A nanobody against a Pseudomonadaceae DNA-binding protein

A tryptophan sits on one of the target's helices, at a site that also offers charged side chains, a neighboring helix and an acidic loop. The target is a DNA-binding protein from the Pseudomonadaceae, possibly just one domain of it, and the binder is a 119-residue nanobody. All structures and binding outcomes here come from computation, not from measurement.

Target sequence: MIEDRLRTLVRHIGATKLAEATEIKERQRWQTVATNRKVKARIEDMEELLKAFPQYELWLWRGEVDPANGQVSPGYEQADSNLPNQNAG

Starting nanobody: QVQLVESGGGLVQPGGSLRLSCAASGFTLSKYDNYWVRQAPGKGPEWLSHMKYDGSTIKYTDSVKGRFTISRDNAKNTLYLQMNSLKPDDTAVYYCVAISEYDEITYYWGQGTQVTVSS

The predicted pose of the binder on its target:
């Protein structure tokens, strides 16, 4: 549940960007979180990710979004960036 | 193939009601989180309502809470938005959106249905 959402977040952000933006500098740690379904999530992984990317806090913990208050999910962001053009009239 | 089709939009007077439908084909709507989104002319999209895939949680933005109701008929593979006490500010194109984020991110947008609230 939370580990599945953490994996989705790490895939969405990217291991390289997480290594740059957090105190977990080993790109390979983030890549392992992204790809290995049997790796246990550590509290440190979640703390470091949310310190750098606080917009995902609600979704990581509860699977919910609140865009009016700046809380989003990876799927929300991708869908929102692809709003259909034919309604732009 | 995969499709979401909204219907039920139209012209309505202030204080009126409309029921929007969103029929899904090519996939099972209840395996996805479901949303209603609207975009008024010259504005960014406003995400109005969220139903979790299993129906466990339903949320609304403050601007529609108490007036709009999201529901789903899984047998018909169709999402609904009941809109009551409509106001001119509700004028927009309304979309349904289905999102899954549990493995790979998959999302589908409908094509939209126009709702116009005007005297």

Numbering runs sequentially along each chain, without an antibody scheme. Mutations are always in the nanobody, and target residues are marked as such, so the tryptophan is target W59. Each variant is built on the running best and compared with it, beginning with the starting nanobody.

Q: In CDR2, K59 forms a salt bridge with target E64. What does K59→R do?

A: It is predicted to stabilize the complex and becomes the running best. Arginine bridges to both target E64 and D66, although it also nears the positive target R62. Its broad guanidinium group probably spans this acidic loop better than lysine's single amine.

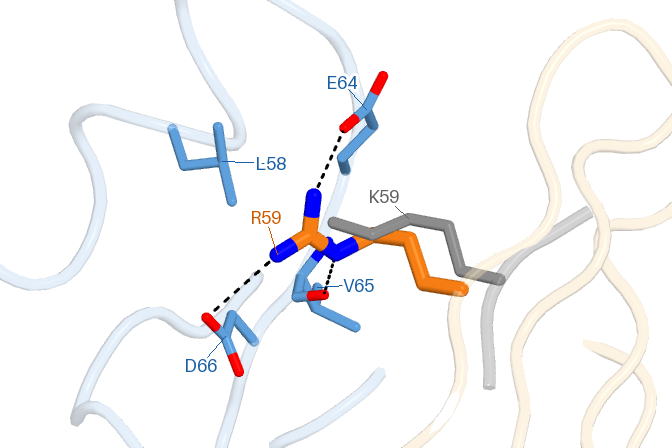
K59→R, with the old side chain gray, the new one orange, and target L58, E64, V65 and D66 blue. Throughout, dashed lines are the polar contacts of just the one model drawn; some don't hold up in repeat predictions, and the text doesn't count them.

Q: K52 now hydrogen-bonds to the backbone of target R62. In CDR3, E101 lies against target W59 and bonds to S73 and the G75 backbone, while I105 rests on target T8, P74 and Q78. What follows from K52→N, R59→K, E101→Q and I105→L together?

A: The set is predicted to destabilize the complex greatly, and no reliable binding arrangement emerges. Each swap looks mild, but charges go at 52 and 101. No single mutation can be blamed.

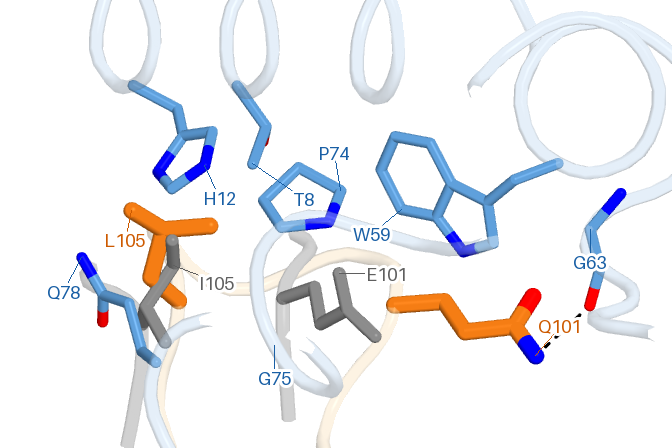
E101→Q and I105→L among target T8, W59, P74, G75 and Q78.

Q: How does I105→L fare alone, at that spot between target T8, P74 and Q78?

A: It is predicted to destabilize the complex. Leucine keeps target P74 and Q78 but loses T8. It branches farther from the backbone than isoleucine, and apparently fills the space less well.

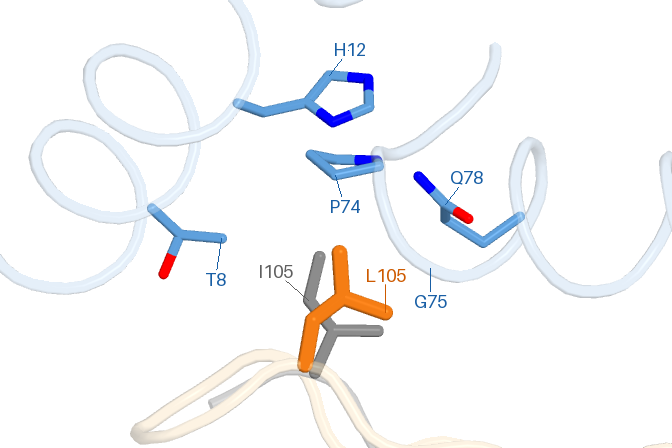
I105→L beside target T8, P74 and Q78.

Q: Y107 in CDR3 lies along target Q78, A79 and N82, hydrogen-bonding to N82. What comes of Y107→L?

A: A large destabilization is predicted. Leucine still meets target Q78 and A79 but not N82, and the nanobody's W109 loses its bond to the target A79 backbone. Tyrosine's reach and polar tip probably help seat this stretch.

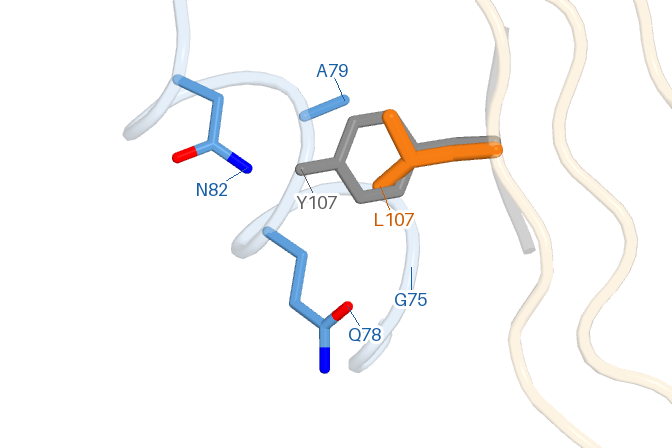
Y107→L beside target Q78, A79 and N82.

Q: Besides touching target W59, E101 hydrogen-bonds to target T8, S73 and G75. What happens with E101→Y?

A: This is predicted to destabilize the complex severely, leaving the nanobody without a dependable placement. A bulky ring probably cannot fit here or reproduce the carboxylate's hydrogen bonds.

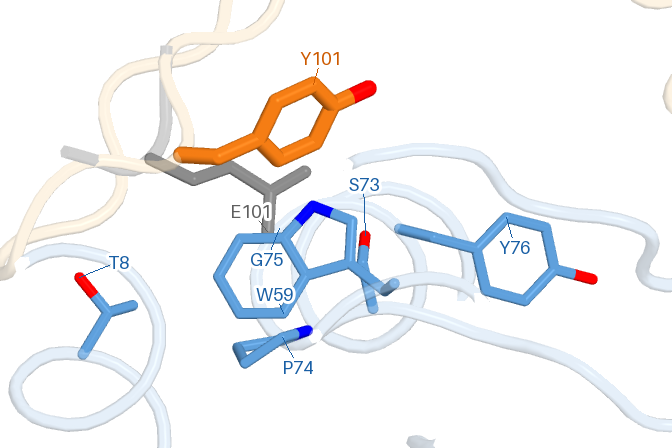
E101→Y, laid onto the earlier design's pose, near target W59, S73 and G75.

Q: What is the effect of Y107→A, at the tyrosine that covers target Q78, A79 and N82?

A: The complex is predicted to be destabilized. Alanine reaches only target A79, which again suggests that the tyrosine's coverage matters. The contacts do not explain why alanine costs less than leucine.

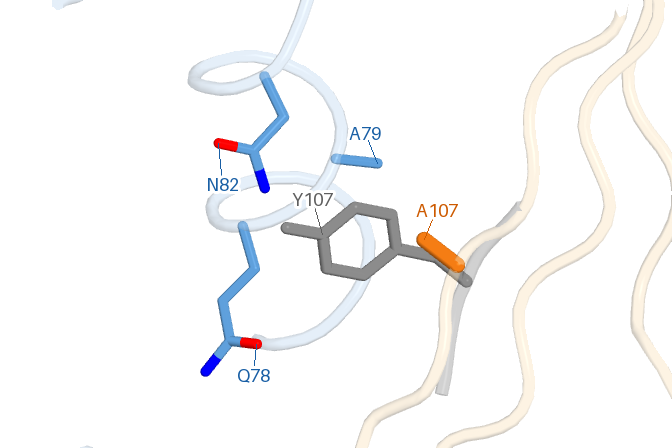
Y107→A beside target Q78, A79 and N82.

Q: Y35 in CDR1 grazes target V65, and D103 in CDR3 forms salt bridges with target R11 and R37. What if Y35→W and D103→N join E101→M, beside target W59, and Y107→F, beside target N82?

A: Together they are predicted to destabilize the complex sharply, with no trustworthy binding geometry. Carboxylates and a bonding hydroxyl disappear at once, so their separate costs are unknown.

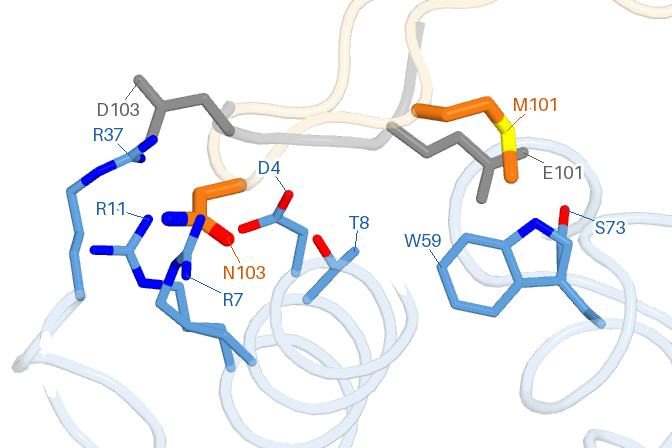
E101→M and D103→N, laid onto the earlier design's pose, near target R11, R37, W59 and S73.

Q: In CDR3, I99 touches target G75 and A79, and Y102 leans on target R5. How do I99→L and Y102→D fare with R59→K at the acidic loop and Y107→A at the target's Q78 helix?

A: The prediction is a large destabilization, and the nanobody's position becomes uncertain. Y107→A is unfavorable alone and R59→K undoes a gain, so this says little about the other two.

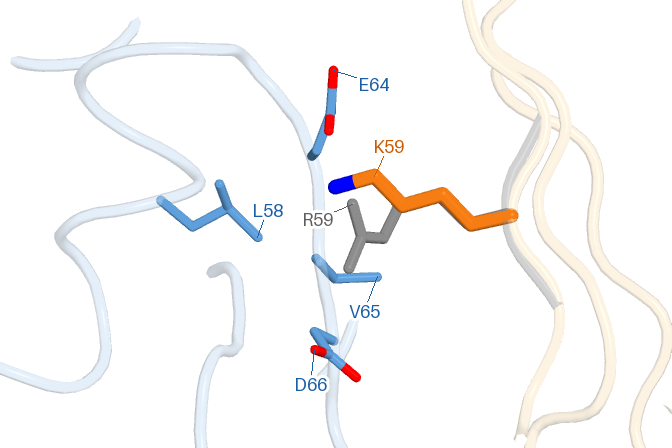
R59→K, laid onto the earlier design's pose, near target E64, V65 and D66.

Q: Y107 makes its hydrogen bond to target N82 with a polar tip. Where does Y107→N lead?

A: It is predicted to destabilize the complex. Asparagine touches only target A79. Polarity alone seems insufficient when the side chain is too short to reach target N82.

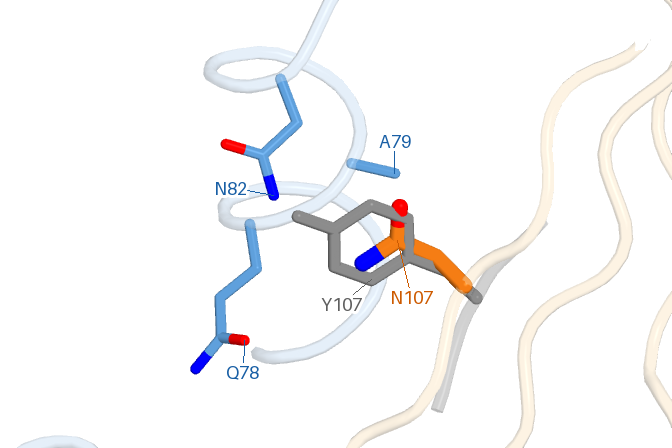
Y107→N beside target Q78, A79 and N82.

Q: What does Y102→D do by itself, where the ring leans on target R5?

A: It is predicted to stabilize the complex and joins R59 in the running best. Aspartate only brushes target D4, R7 and T8, but the neighboring D103 gains a backbone hydrogen bond to target T8. A smaller residue may let CDR3 settle against this helix.

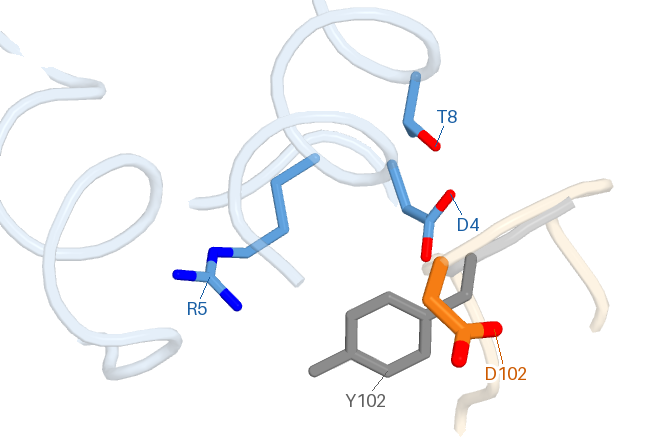
Y102→D beside target D4, R5 and T8.

Q: K31 in CDR1 has no lasting target contact, E104 in CDR3 skims target R11, D103 pairs with target R11 and R37, and R59 with target E64 and D66. What results from K31→T, R59→K, D103→Y and E104→T?

A: The combination is predicted to destabilize the complex. Y103 hydrogen-bonds to target D4 and R37 in place of the old salt bridges, K59 holds only target E64, and neither threonine engages. The lost charge pairs are a plausible cause, though none is isolated.

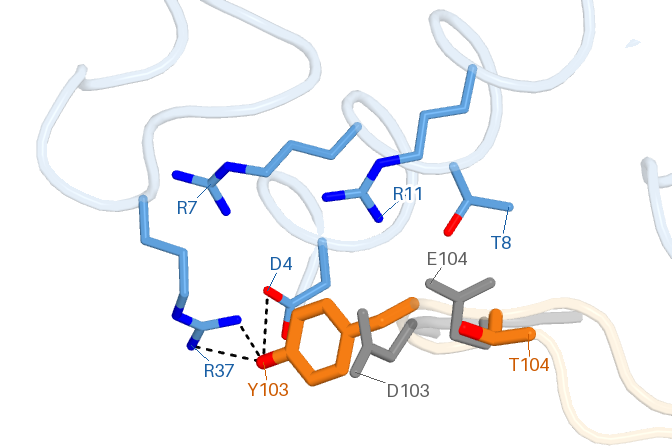
D103→Y and E104→T near target D4, R11 and R37.

Q: And K31→T alone, at a position free of lasting target contacts?

A: Predicted stability is essentially unchanged, and the running best keeps K31. Threonine also stays clear of the target, so the previous loss probably comes from the other mutations.

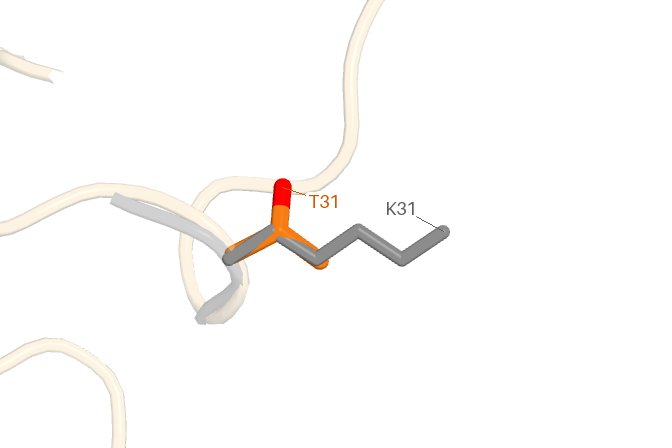
K31→T, with no target residue close enough to be drawn.

Q: D33 in CDR1 makes only glancing contact with target G63. What does D33→H bring?

A: It is predicted to destabilize the complex heavily, and no credible docked structure results. The slight original contact does not explain this, though the ring may need more room than exists.

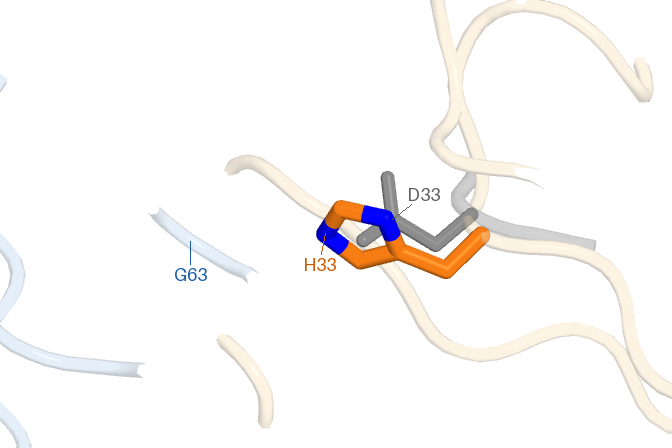
D33→H near target G63.

Q: How about D33→K, at the same position next to target G63?

A: Again the complex is predicted to be greatly destabilized, with no well-defined placement. Both replacements are larger than aspartate and lack its negative charge, so crowding or charge could be responsible.

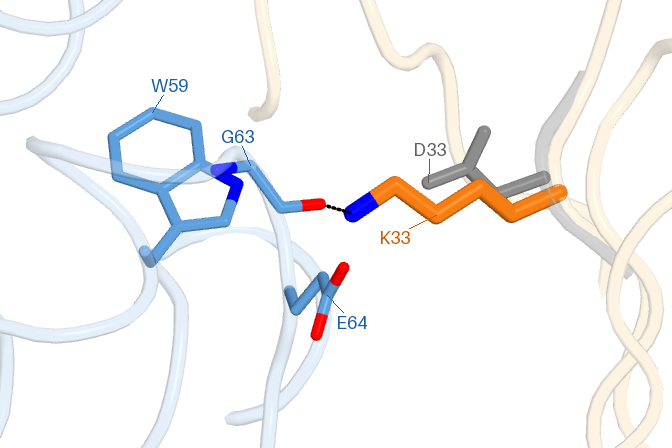
D33→K near target W59, G63 and E64.

Q: What happens when I105→F puts a ring where isoleucine meets target T8, P74 and Q78?

A: A large destabilization is predicted. Phenylalanine keeps those contacts and adds target G75, but K52 and D103 lose hydrogen bonds to target G63 and T8, respectively. The ring may shift the nanobody, so touching more residues need not mean fitting better.

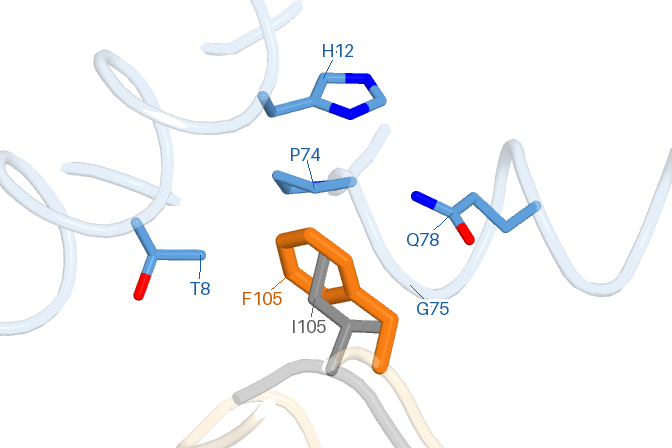
I105→F among target T8, P74, G75 and Q78.

Q: D102 lightly touches target D4, R7 and T8. What does D102→N do?

A: It leaves predicted stability about the same, and D102 stays. Asparagine still brushes target D4 and T8. The earlier gain therefore probably owes more to replacing tyrosine with something small and polar than to negative charge.

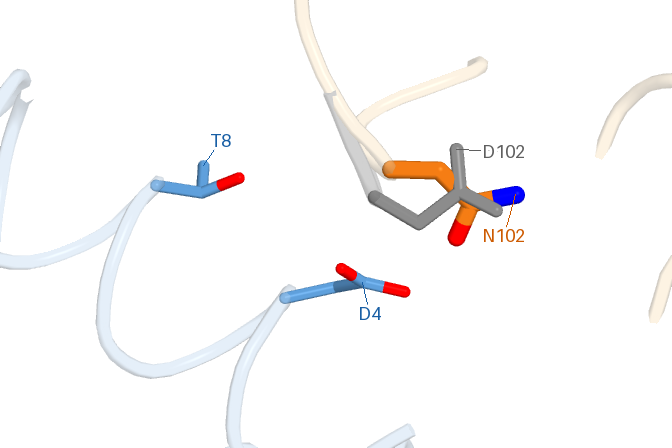
D102→N beside target D4 and T8.

Q: V97 in CDR3 just reaches target A79. What follows when V97→M accompanies E101→N by target W59, D103→Q by target R11 and R37, and Y107→R by target N82?

A: These are predicted to destabilize the complex strongly, and no convincing arrangement is found. Positions 101 and 107 are each sensitive to single mutations, making them suspects, but the effects cannot be separated.

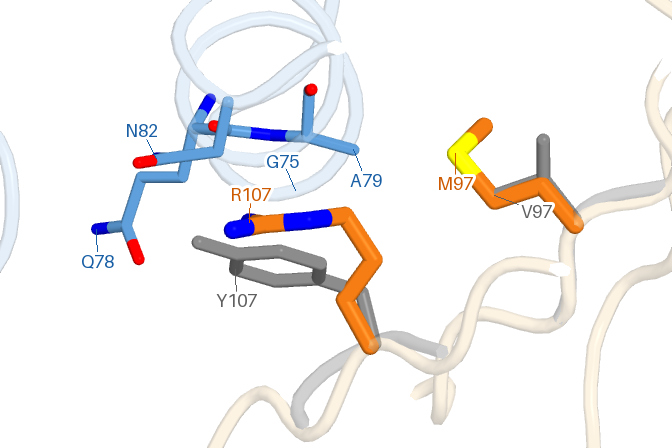
Y107→R and V97→M, laid onto the earlier design's pose, near target Q78, A79 and N82.

Q: H50 in CDR2 skims target G63, E64 and V65, and D33 skims G63. E101 sits against target W59, and D103 pairs with target R11 and R37. What comes of D33→S, H50→Y, E101→D and D103→R?

A: The set is predicted to stabilize the complex, and all four enter the running best. D101 keeps the bonds to target S73 and G75 and adds one to W59. R103 forms a salt bridge with target D4, despite nearing the positive R37. Y50 and Y35 settle against target V65, while S33 makes no lasting contact. A closer polar fit and better cover of the valine may both help, but no mutation earns the credit alone.

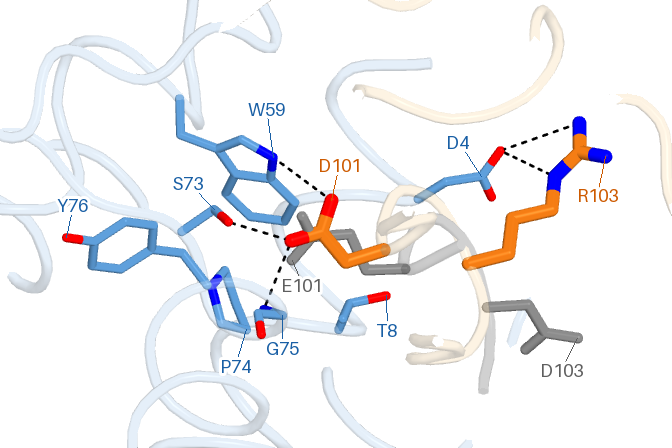
E101→D and D103→R among target D4, T8, W59, S73 and G75.

Q: R59 bridges target E64 and D66, D101 bonds to target W59 and S73, D102 now bonds through its backbone to target R5 and T8, and I105 rests on target T8, P74 and Q78. What do R59→T, D101→E, D102→S and I105→T do?

A: They are predicted to destabilize the complex greatly, leaving the binding mode unresolved. Threonine cannot replace arginine's salt bridges and offers less nonpolar surface than isoleucine, though individual contributions are unknown.

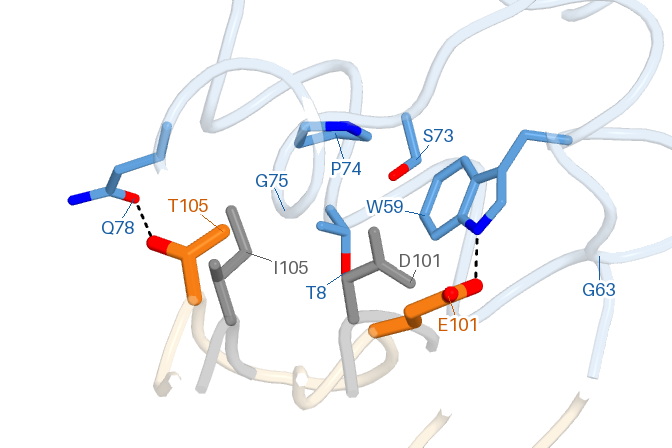
D101→E and I105→T near target T8, W59, S73, P74 and Q78.

The best design overall carries D33→S, H50→Y, K59→R, E101→D, Y102→D and D103→R. Its interface is modelled with confidence, and it is predicted to form a much more stable complex than the starting nanobody.

Final nanobody: QVQLVESGGGLVQPGGSLRLSCAASGFTLSKYSNYWVRQAPGKGPEWLSYMKYDGSTIRYTDSVKGRFTISRDNAKNTLYLQMNSLKPDDTAVYYCVAISDDREITYYWGQGTQVTVSS

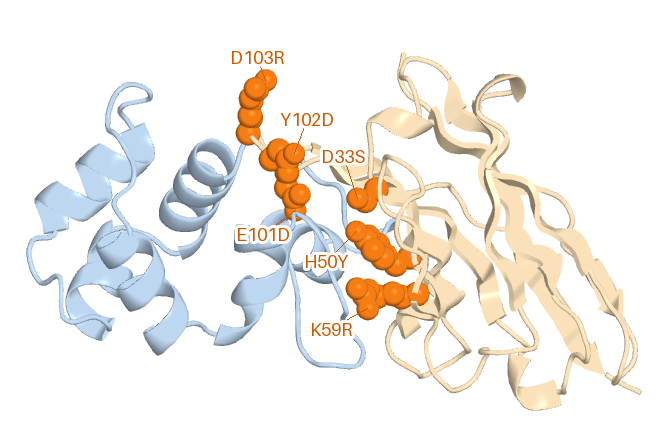
The whole final complex, with the target pale blue, the nanobody pale orange and the side chains that differ from the start as orange spheres.

The predictions favor a carboxylate at nanobody position 101, facing target W59, S73 and G75. The best design has aspartate, and every variant without an acid there fares much worse, though only tyrosine is tested alone. They also favor isoleucine at 105 against target T8, P74 and Q78, tyrosine at 107 reaching target N82, and arginine at 59 spanning target E64 and D66.

Position 102 is predicted to prefer a small polar residue, charged or not. Arginine at 103, paired with target D4, and tyrosine at 50, over target V65, are supported only as part of a group. The framework residues W47 and W109 lie against the target's stretch from Y76 to P84 in both the starting and final models, but are never varied.

The predictions argue against histidine or lysine at 33, where the smaller serine is accommodated, and against tyrosine at 101, leucine or phenylalanine at 105, and shorter side chains at 107. At this site they favor side chains of the right size and reach over those that merely add contacts.